# Side-chain swaps in a nanobody directed at ribosomal protein eL22

The target is large ribosomal subunit protein eL22 from Malvoideae: MSRGSMAGSKGKKKGVTFTIDCWKPVEDKIMDISSLEKFLQERIKVGGKAGALGETVMITREKSKFTVTSDGEFSKRYLKCLTKKYLKKHNVRDWLRVIASDKDRTVYELRYFNIAENEGEEED

The starting nanobody (both chains are numbered sequentially): QVQLQESGGGLVQPGGSLRLSCAASGSTSSRIIMGWYRQPPGKQREWVATILTPDRTRYADSVKGRFAISRDNAKNTVYLQMNDLKPEDTAVYYCNALRRGVRSWGQGTQVTVSS

The two are predicted to dock like this:
């Protein structure tokens, strides 16, 4: 049966959940997972105010992954933008890119920039 | 391919100091992240320090305050200054380069801290 029969429900919409997978740079010791967590807690804006997540935005951490869950306005693009700002602030943007996971579009991965995959290497 | 050559290991008394050097050659660039790992006797290789840029360094808690990593970009050389050495710092120290997600290792240099 199609999900369309439930479209008339007056229930509250479910929140959104996005994940940042940082396992590689954390394992390679170029990034501190606690530093990113703190950055997100301080910079995510709720109602135009940064640092006041309340119950609207929850950040949970499991090893080297962050899960951000929001009942309010929170987009995948916004999370990507904040993550890029973090990488720039901590001088790792030259090595790391924020890439949507091939397996799950709600997951971002921090992957190394690899010039060789785009053409030949220019650094011999 | 990045080629790494460590030097500076040796025997030192507790409380002493050593400076390790790691010269990098081959396909080097400003995108190479350098660091030091060590392998104590009978244990797995463990992280010691990482340098991304001259002003961006990270250290394992066990060496913080005693070890200092630095880099001379003109010579493509990374140093590990080890002060206040302790017997538990005894290990083979390996220089490490991370280039575009690919890790390269040197052959290692033995550091022994013993009275």
């Amino acid at each position: 049966m199609s999900r369309g029969s439930m479209a008339g429900s007056k229930g509250k919409k479910k929140g959104v959940t996005f994940t940042i997978d940082c396992w590689k740079p954390v394992e390679d010791k170029i990034m501190d997972i606690s530093s990113l967590e703190k950055f997100l807690q301080e910079r995510i804006k709720v109602g135009g105010k940064a640092g006041a997540l309340g119950e609207t935005v929850m950040i949970t951490r499991e090893k080297s992954k962050f899960t951000v869950t929001s009942d309010g306005e929170f987009s995948k693009r916004y999370l990507k933008c904040l993550t890029k700002k973090y990488l720039k602030k901590h001088n790792v943007r030259d090595w790391l890119r924020v890439i949507a996971s091939d397996k799950d579009r709600t997951v971002y991965e921090l992957r190394y920039f690899n010039i060789a995959e785009n053409e030949g290497e220019e650094e011999d | 391919q990045v080629q790494l050559q460590e030097s500076g290991g040796g025997l030192v008394q507790p409380g002493g100091s050593l400076r390790l050097s790691c010269a990098a050659s081959g396909s080097t660039s400003s995108r190479i992240i350098m660091g030091w790992y060590r392998q104590p006797p009978g244990k797995q290789r463990e992280w010691v320090a990482t340098i991304l840029t001259p002003d961006r360094t990270r250290y394992a808690d066990s060496v913080k305050g005693r070890f200092a990593i630095s880099r001379d970009n003109a010579k493509n050389t990374v140093y590990l200054q080890m002060n206040d050495l302790k017997p538990e710092d005894t290990a083979v120290y390996y220089c490490n380069a991370l280039r575009r997600g690919v890790r390269s290792w040197g052959q290692g240099t033995q550091v022994t801290v013993s009275s």

All structures and binding effects described here are predicted by computation, not measured in a laboratory.

## Step 1: Arg103His

Arg103, in the binder's CDR3 loop, forms a salt bridge with target Asp28. With histidine in its place, the complex is predicted to be more stable, and the variant becomes the incumbent, the best design so far.

His103 rests against Asp28 and hydrogen-bonds to it, while binder Gly101 gains a backbone hydrogen bond to target Lys24 and binder Leu52 reaches target Ile30. The shorter side chain may let the binder settle closer.

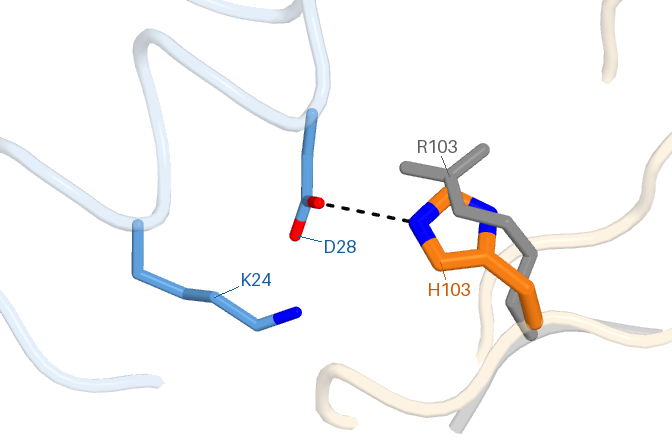
Arg103His beside target Lys24 and Asp28, with the old side chain gray, the new one orange and target residues blue. In every panel, a dashed line is a polar contact in that particular model; the text follows the consensus of the predictions, so the two can differ.

## Step 2: Leu98Asn

Binder Leu98, also in CDR3, lies against target Asp28 and Tyr112. Asparagine here raises predicted binding over the incumbent, and the swap is kept.

Asn98 hydrogen-bonds to both residues. Similar to leucine in size, it probably satisfies a carboxylate and a hydroxyl that a hydrocarbon can only cover.

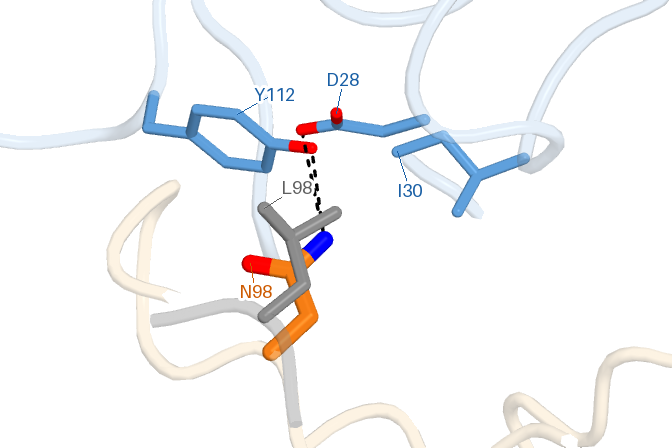
Leu98Asn with target Asp28, Ile30 and Tyr112.

## Step 3: Ile33Arg

Ile33, in the binder's CDR1, nestles against target Ile30 and Trp95. Compared with the incumbent, the arginine variant is predicted to bind far more weakly.

Arg33 forms a salt bridge with target Asp94 but leaves Ile30. The binder shifts, gaining CDR3 contacts around Trp95 while losing hydrogen bonds to the backbone of target Lys29 and His90. A long, charged side chain seems ill suited to this hydrophobic patch.

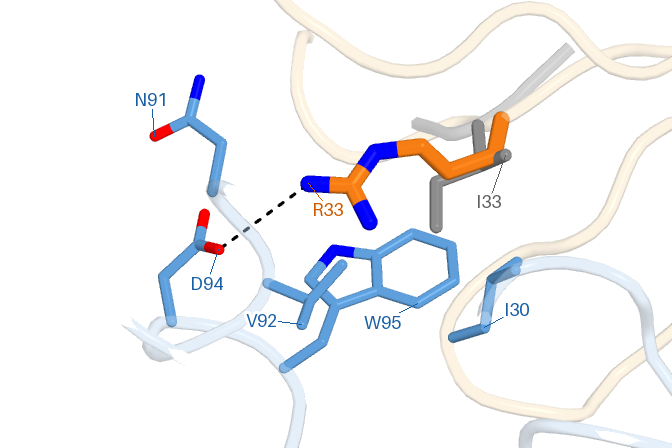
Ile33Arg with target Ile30, Asn91, Val92, Asp94 and Trp95.

## Step 4: Ile33Tyr

The same binder isoleucine, against target Ile30 and Trp95, becomes tyrosine. The swap impairs predicted binding and is dropped.

Tyr33 touches both partners, but the binder again shifts, breaking hydrogen bonds from its Arg31 to target Trp95 and from its Thr50 to target Lys29. The ring is probably too bulky.

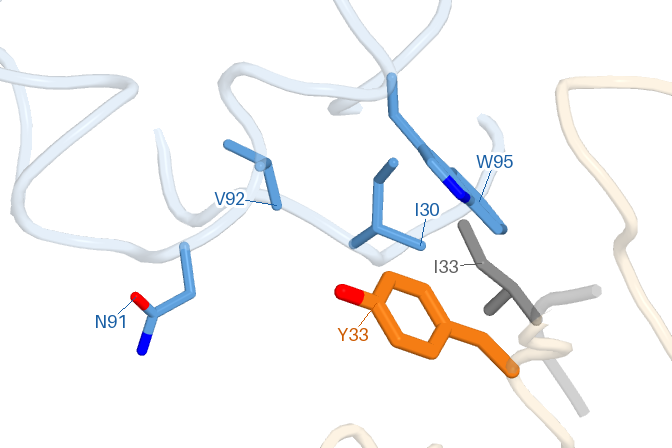
Ile33Tyr with target Ile30, Asn91, Val92 and Trp95.

## Step 5: Leu52His

Binder Leu52, in CDR2, shares the patch formed by target Ile30 and Trp95. If it becomes histidine, the complex is expected to be less stable.

His52 keeps both contacts, and the binder even adds hydrogen bonds to the backbone of target Lys89 and Asp94. A flat, polar ring may simply match the patch less well than leucine.

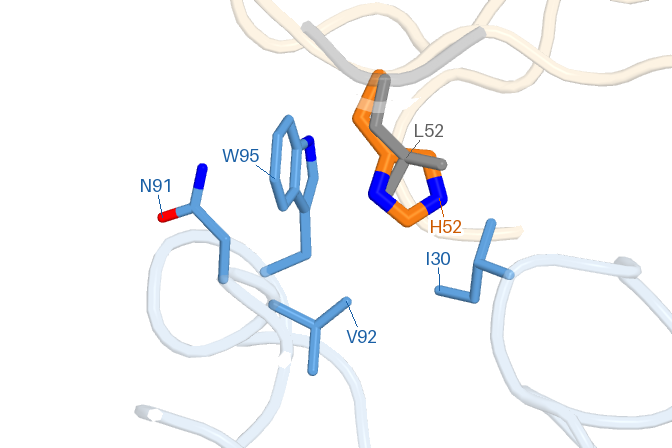
Leu52His with target Ile30, Asn91, Val92 and Trp95.

## Step 6: Arg58Lys

Binder Arg58, in CDR2, hydrogen-bonds to the backbone of target Lys29 and lies along Ile30 and Asp32. With lysine, predicted binding falls below the incumbent's.

Lys58 touches target Lys29 and Ile30 but lacks the hydrogen bond, and binder Thr50 also loses its bond to Lys29. Releasing this loop at two points may explain the decline, despite the conserved charge.

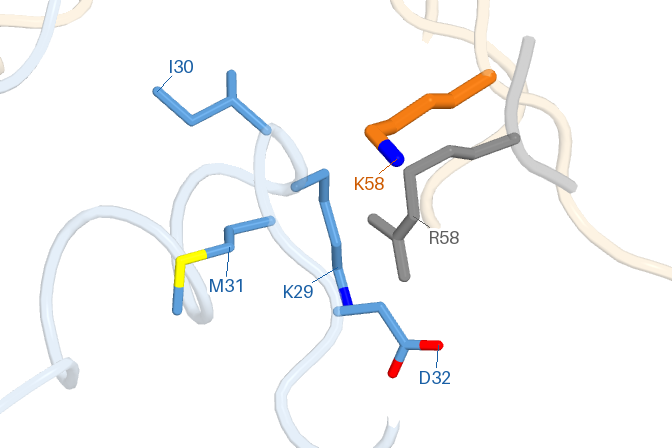
Arg58Lys with target Lys29, Ile30, Met31 and Asp32.

## Step 7: Ile32Thr

Binder Ile32, in CDR1, has no lasting contact with the target. The threonine variant and the incumbent are predicted to bind about equally, so isoleucine stays.

Thr32 makes no lasting contact either, which probably explains the tolerance.

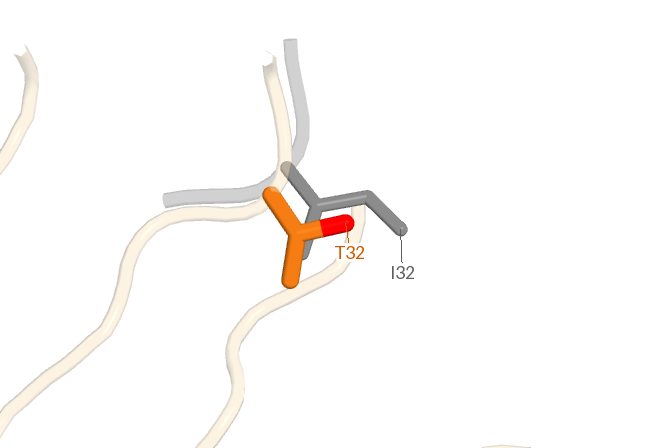
Ile32Thr, with no target residue near enough to draw.

## Step 8: Leu52Phe

Binder Leu52, resting on target Ile30 and Trp95, now becomes phenylalanine. This swap reduces predicted binding.

Phe52 adds a contact with target Val92, but binder Asn98 loses its hydrogen bond to target Asp28. The larger ring may disturb the fit elsewhere, so extra hydrophobic surface need not help.

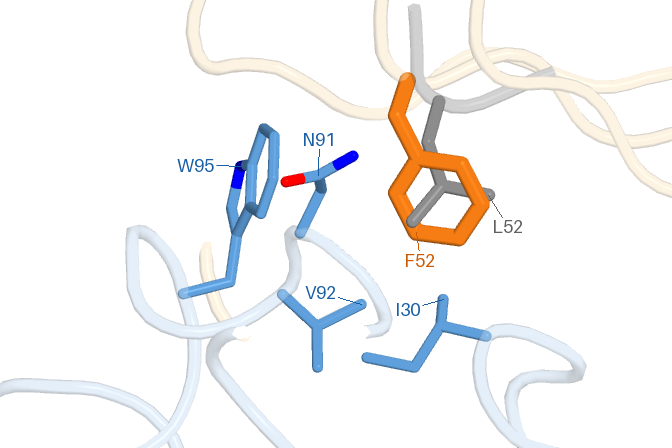
Leu52Phe with target Ile30, Asn91, Val92 and Trp95.

## Step 9: Arg56Lys

Binder Arg56, in CDR2, hydrogen-bonds to both side chain and backbone of target His90 and touches Asn91. With lysine, the complex should be about as stable as before, by prediction, and the incumbent stands.

Lys56 still lies against His90 and keeps the side-chain bond. Arginine's additional contacts appear dispensable.

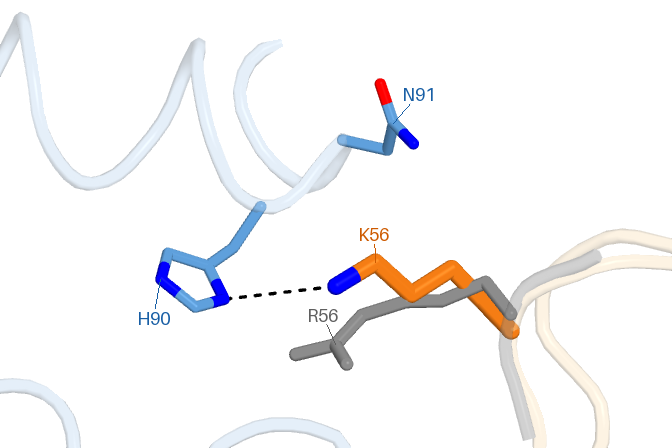
Arg56Lys with target His90 and Asn91.

## Step 10: Arg31Lys and Arg100Tyr

Binder Arg31, in CDR1, forms a salt bridge with target Asp94 and a backbone hydrogen bond to Trp95. Binder Arg100, in CDR3, only grazes target Tyr112, Phe113, Ile115 and Asn118. With both swaps, predicted binding rises, and the pair enters the incumbent.

Lys31 preserves both bonds, while Tyr100 settles against target Trp95, Tyr112, Phe113 and Asn118. A ring plausibly suits these largely aromatic surroundings, though neither swap is tested alone.

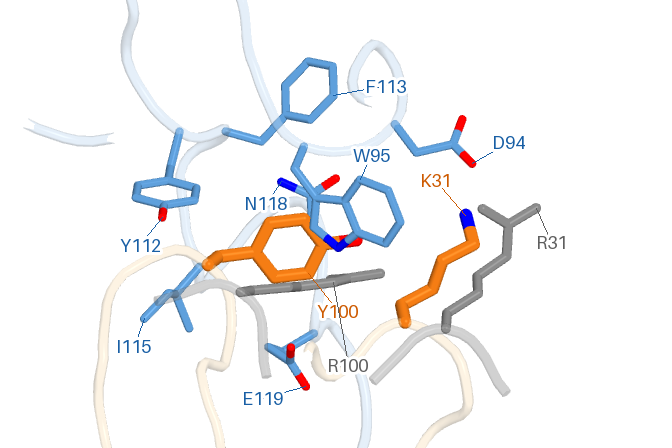
Arg31Lys and Arg100Tyr with target Asp94, Trp95, Tyr112, Phe113, Ile115, Asn118 and Glu119.

## Step 11: Leu52Ile

Binder Leu52, still against target Ile30 and Trp95, is exchanged for its isomer. Variant and incumbent are predicted to bind about equally, and leucine remains.

Ile52 retains both contacts and reaches target Val92. Aliphatic character and size seem to matter more than the position of the branch.

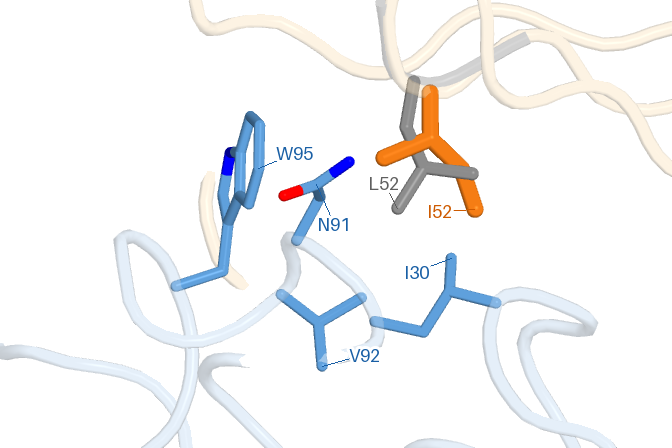
Leu52Ile with target Ile30, Asn91, Val92 and Trp95.

## Step 12: Leu52Gly

Glycine removes the binder side chain that covers target Ile30 and Trp95. The swap weakens predicted binding.

Gly52 has no persistent target contact, and binder Tyr100 loses touch with target Tyr112. A new contact between binder Pro54 and target Asn91 apparently cannot make up for the lost packing.

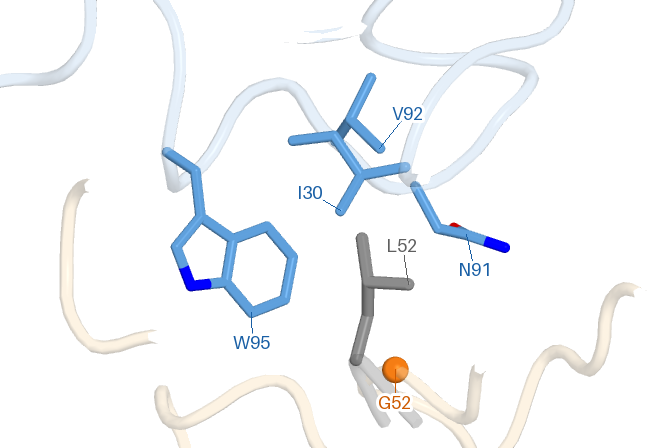
Leu52Gly with target Ile30, Asn91, Val92 and Trp95.

## Step 13: Asn98Tyr

Binder Asn98 hydrogen-bonds to target Asp28 and Tyr112. If it becomes tyrosine, the complex is expected to be far less stable.

No reliable binding arrangement emerges, so the new contacts are unknown. The ring may be too large for a site that accommodates asparagine or leucine.

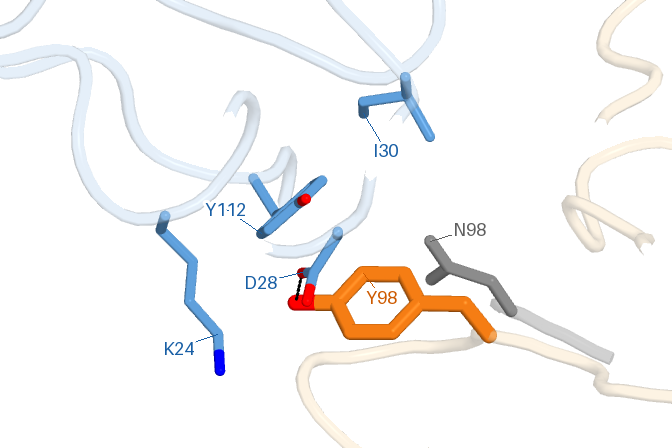
Asn98Tyr with target Lys24, Asp28, Ile30 and Tyr112.

## Step 14: Asn98Leu and Arg99Tyr

In the binder's CDR3, Asn98 bonds to target Asp28 and Tyr112, and Arg99 forms a salt bridge with target Glu119. With both swapped, predicted binding is about level with the incumbent, which is retained.

Leu98 merely rests on Asp28, and Tyr99 brushes target Ile115. Binder Tyr100 gains a hydrogen bond to the backbone of target Asp94, perhaps offsetting the lost polar bonds, but the contacts do not fully explain the tie.

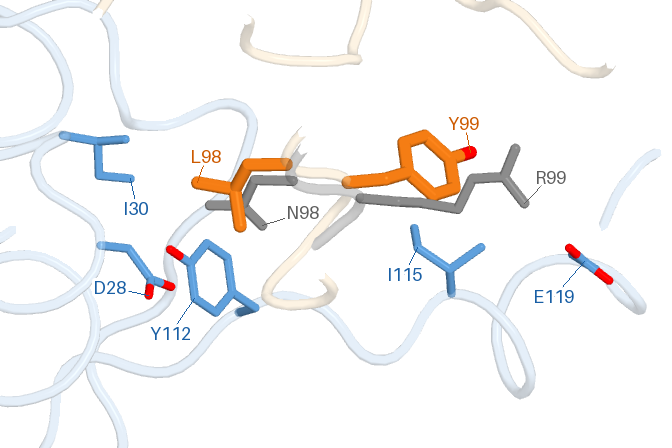
Asn98Leu and Arg99Tyr with target Asp28, Ile30, Tyr112, Ile115 and Glu119.

## Step 15: Thr53Ser

Binder Thr53, in CDR2, only skims target Trp95. The serine variant is predicted to bind much like the incumbent and is not adopted.

Ser53 makes no lasting contact, and binder Arg56 no longer lies against target His90. Threonine's extra methyl group seems to contribute little.

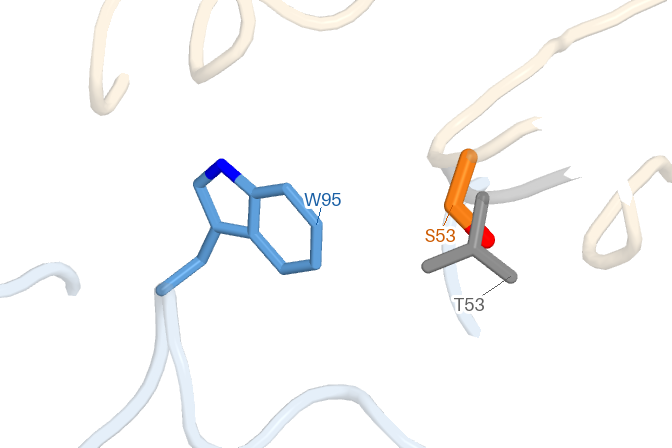
Thr53Ser with target Trp95.

## Step 16: Thr50Asn and Asn98Gln

Binder Thr50, in CDR2, hydrogen-bonds to the backbone of target Lys29, while binder Asn98 bonds to target Asp28 and Tyr112. Together the swaps impair predicted binding.

Asn50 keeps its bond, but Gln98 bonds only to the backbone of Asp28, and the salt bridge from binder Arg99 to target Glu119 disappears. Glutamine's extra length may misplace the amide, although Asn50 could share responsibility.

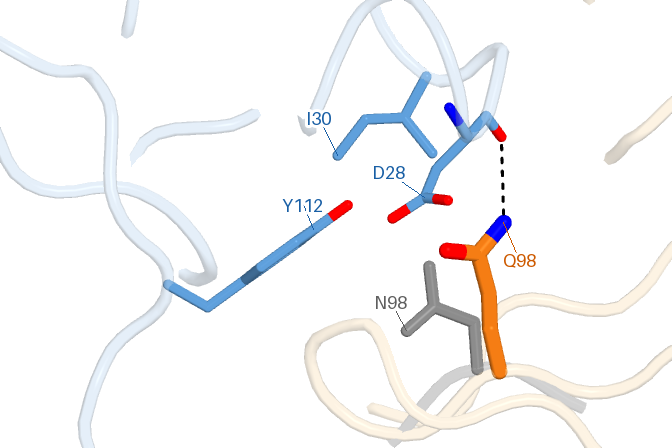
Asn98Gln with target Asp28, Ile30 and Tyr112.

## Step 17: Arg56Asn and Arg58Leu

Binder Arg56 holds target His90, and binder Arg58 runs along target Lys29 to Asp32, bonding to the backbone of Lys29. With both replaced, the complex is predicted to be about as stable as before, so the incumbent stands.

Asn56 keeps a hydrogen bond to the His90 backbone, and Leu58 lies against target Ile30 and Met31. Hydrophobic packing may compensate for lost polar contacts, which include binder Arg99's salt bridge.

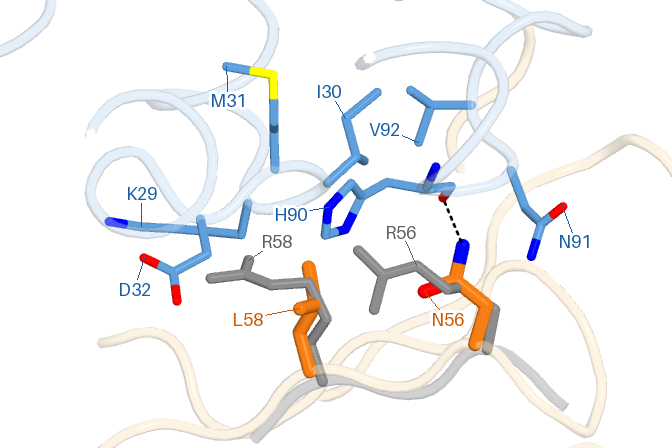
Arg56Asn and Arg58Leu with target Lys29, Ile30, Met31, Asp32, His90, Asn91 and Val92.

## Step 18: Ile33Thr

Binder Ile33, against target Ile30 and Trp95, becomes the smaller threonine. Predicted binding drops relative to the incumbent.

Thr33 touches both partners, but binder Arg58 loses contact with target Ile30, and binder Arg99 loses its salt bridge. Threonine probably offers too little nonpolar surface.

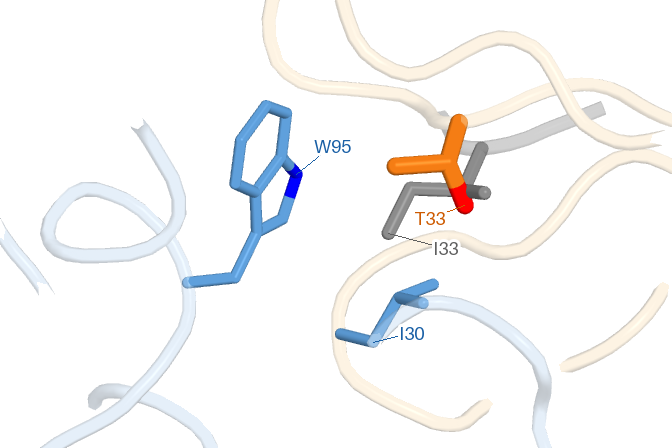
Ile33Thr with target Ile30 and Trp95.

## Step 19: Arg99Pro

Binder Arg99 lies against target Glu119 and forms a salt bridge with it. The proline variant is predicted to bind far more weakly than the incumbent.

Pro99 has no lasting target contact. Because steps 14 and 17 lose the bridge without a net penalty, the likelier cause is that proline's constrained backbone distorts CDR3.

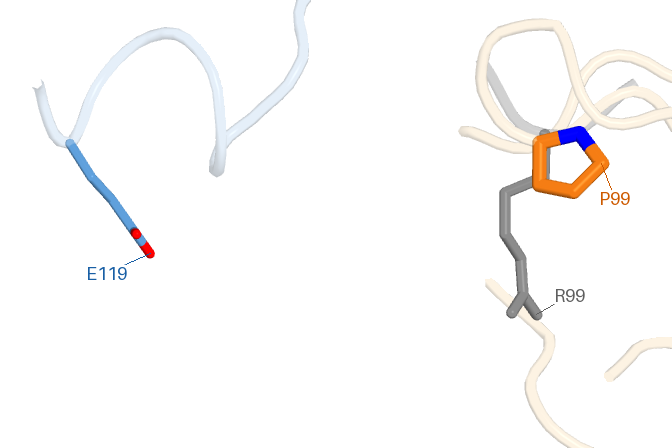
Arg99Pro with target Glu119.

## The resulting design

The best design carries Arg31Lys, Leu98Asn, Arg100Tyr and Arg103His. It is predicted to bind far better than the starting nanobody, with moderate confidence in the modelled interface.

Its sequence is: QVQLQESGGGLVQPGGSLRLSCAASGSTSSKIIMGWYRQPPGKQREWVATILTPDRTRYADSVKGRFAISRDNAKNTVYLQMNDLKPEDTAVYYCNANRYGVHSWGQGTQVTVSS

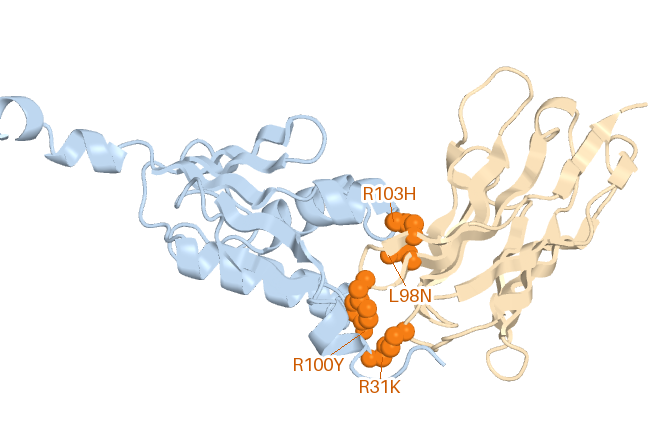
The whole complex, with the target pale blue, the binder pale orange and side chains that differ from the start as orange spheres.

## What the target asks of a binder

The predictions favor medium-sized aliphatic side chains over target Ile30 and Trp95: isoleucine at binder position 33, and leucine or isoleucine at 52. Around target Asp28 they favor compact hydrogen-bonding groups, His103 and Asn98, the latter also reaching target Tyr112. They also favor binder Tyr100 against target Trp95, Tyr112 and Phe113, paired with binder Lys31 beside target Asp94.

Binder Thr50's hydrogen bond to the backbone of target Lys29 appears worth preserving, as does arginine rather than lysine at binder position 58. Binder positions 32, 53 and 56 tolerate the swaps tried.

The predictions argue against rings at binder positions 33, 52 and 98, arginine or threonine at 33, glycine at 52, and proline at 99. Across this surface, they favor side chains that fit without dislodging neighboring contacts.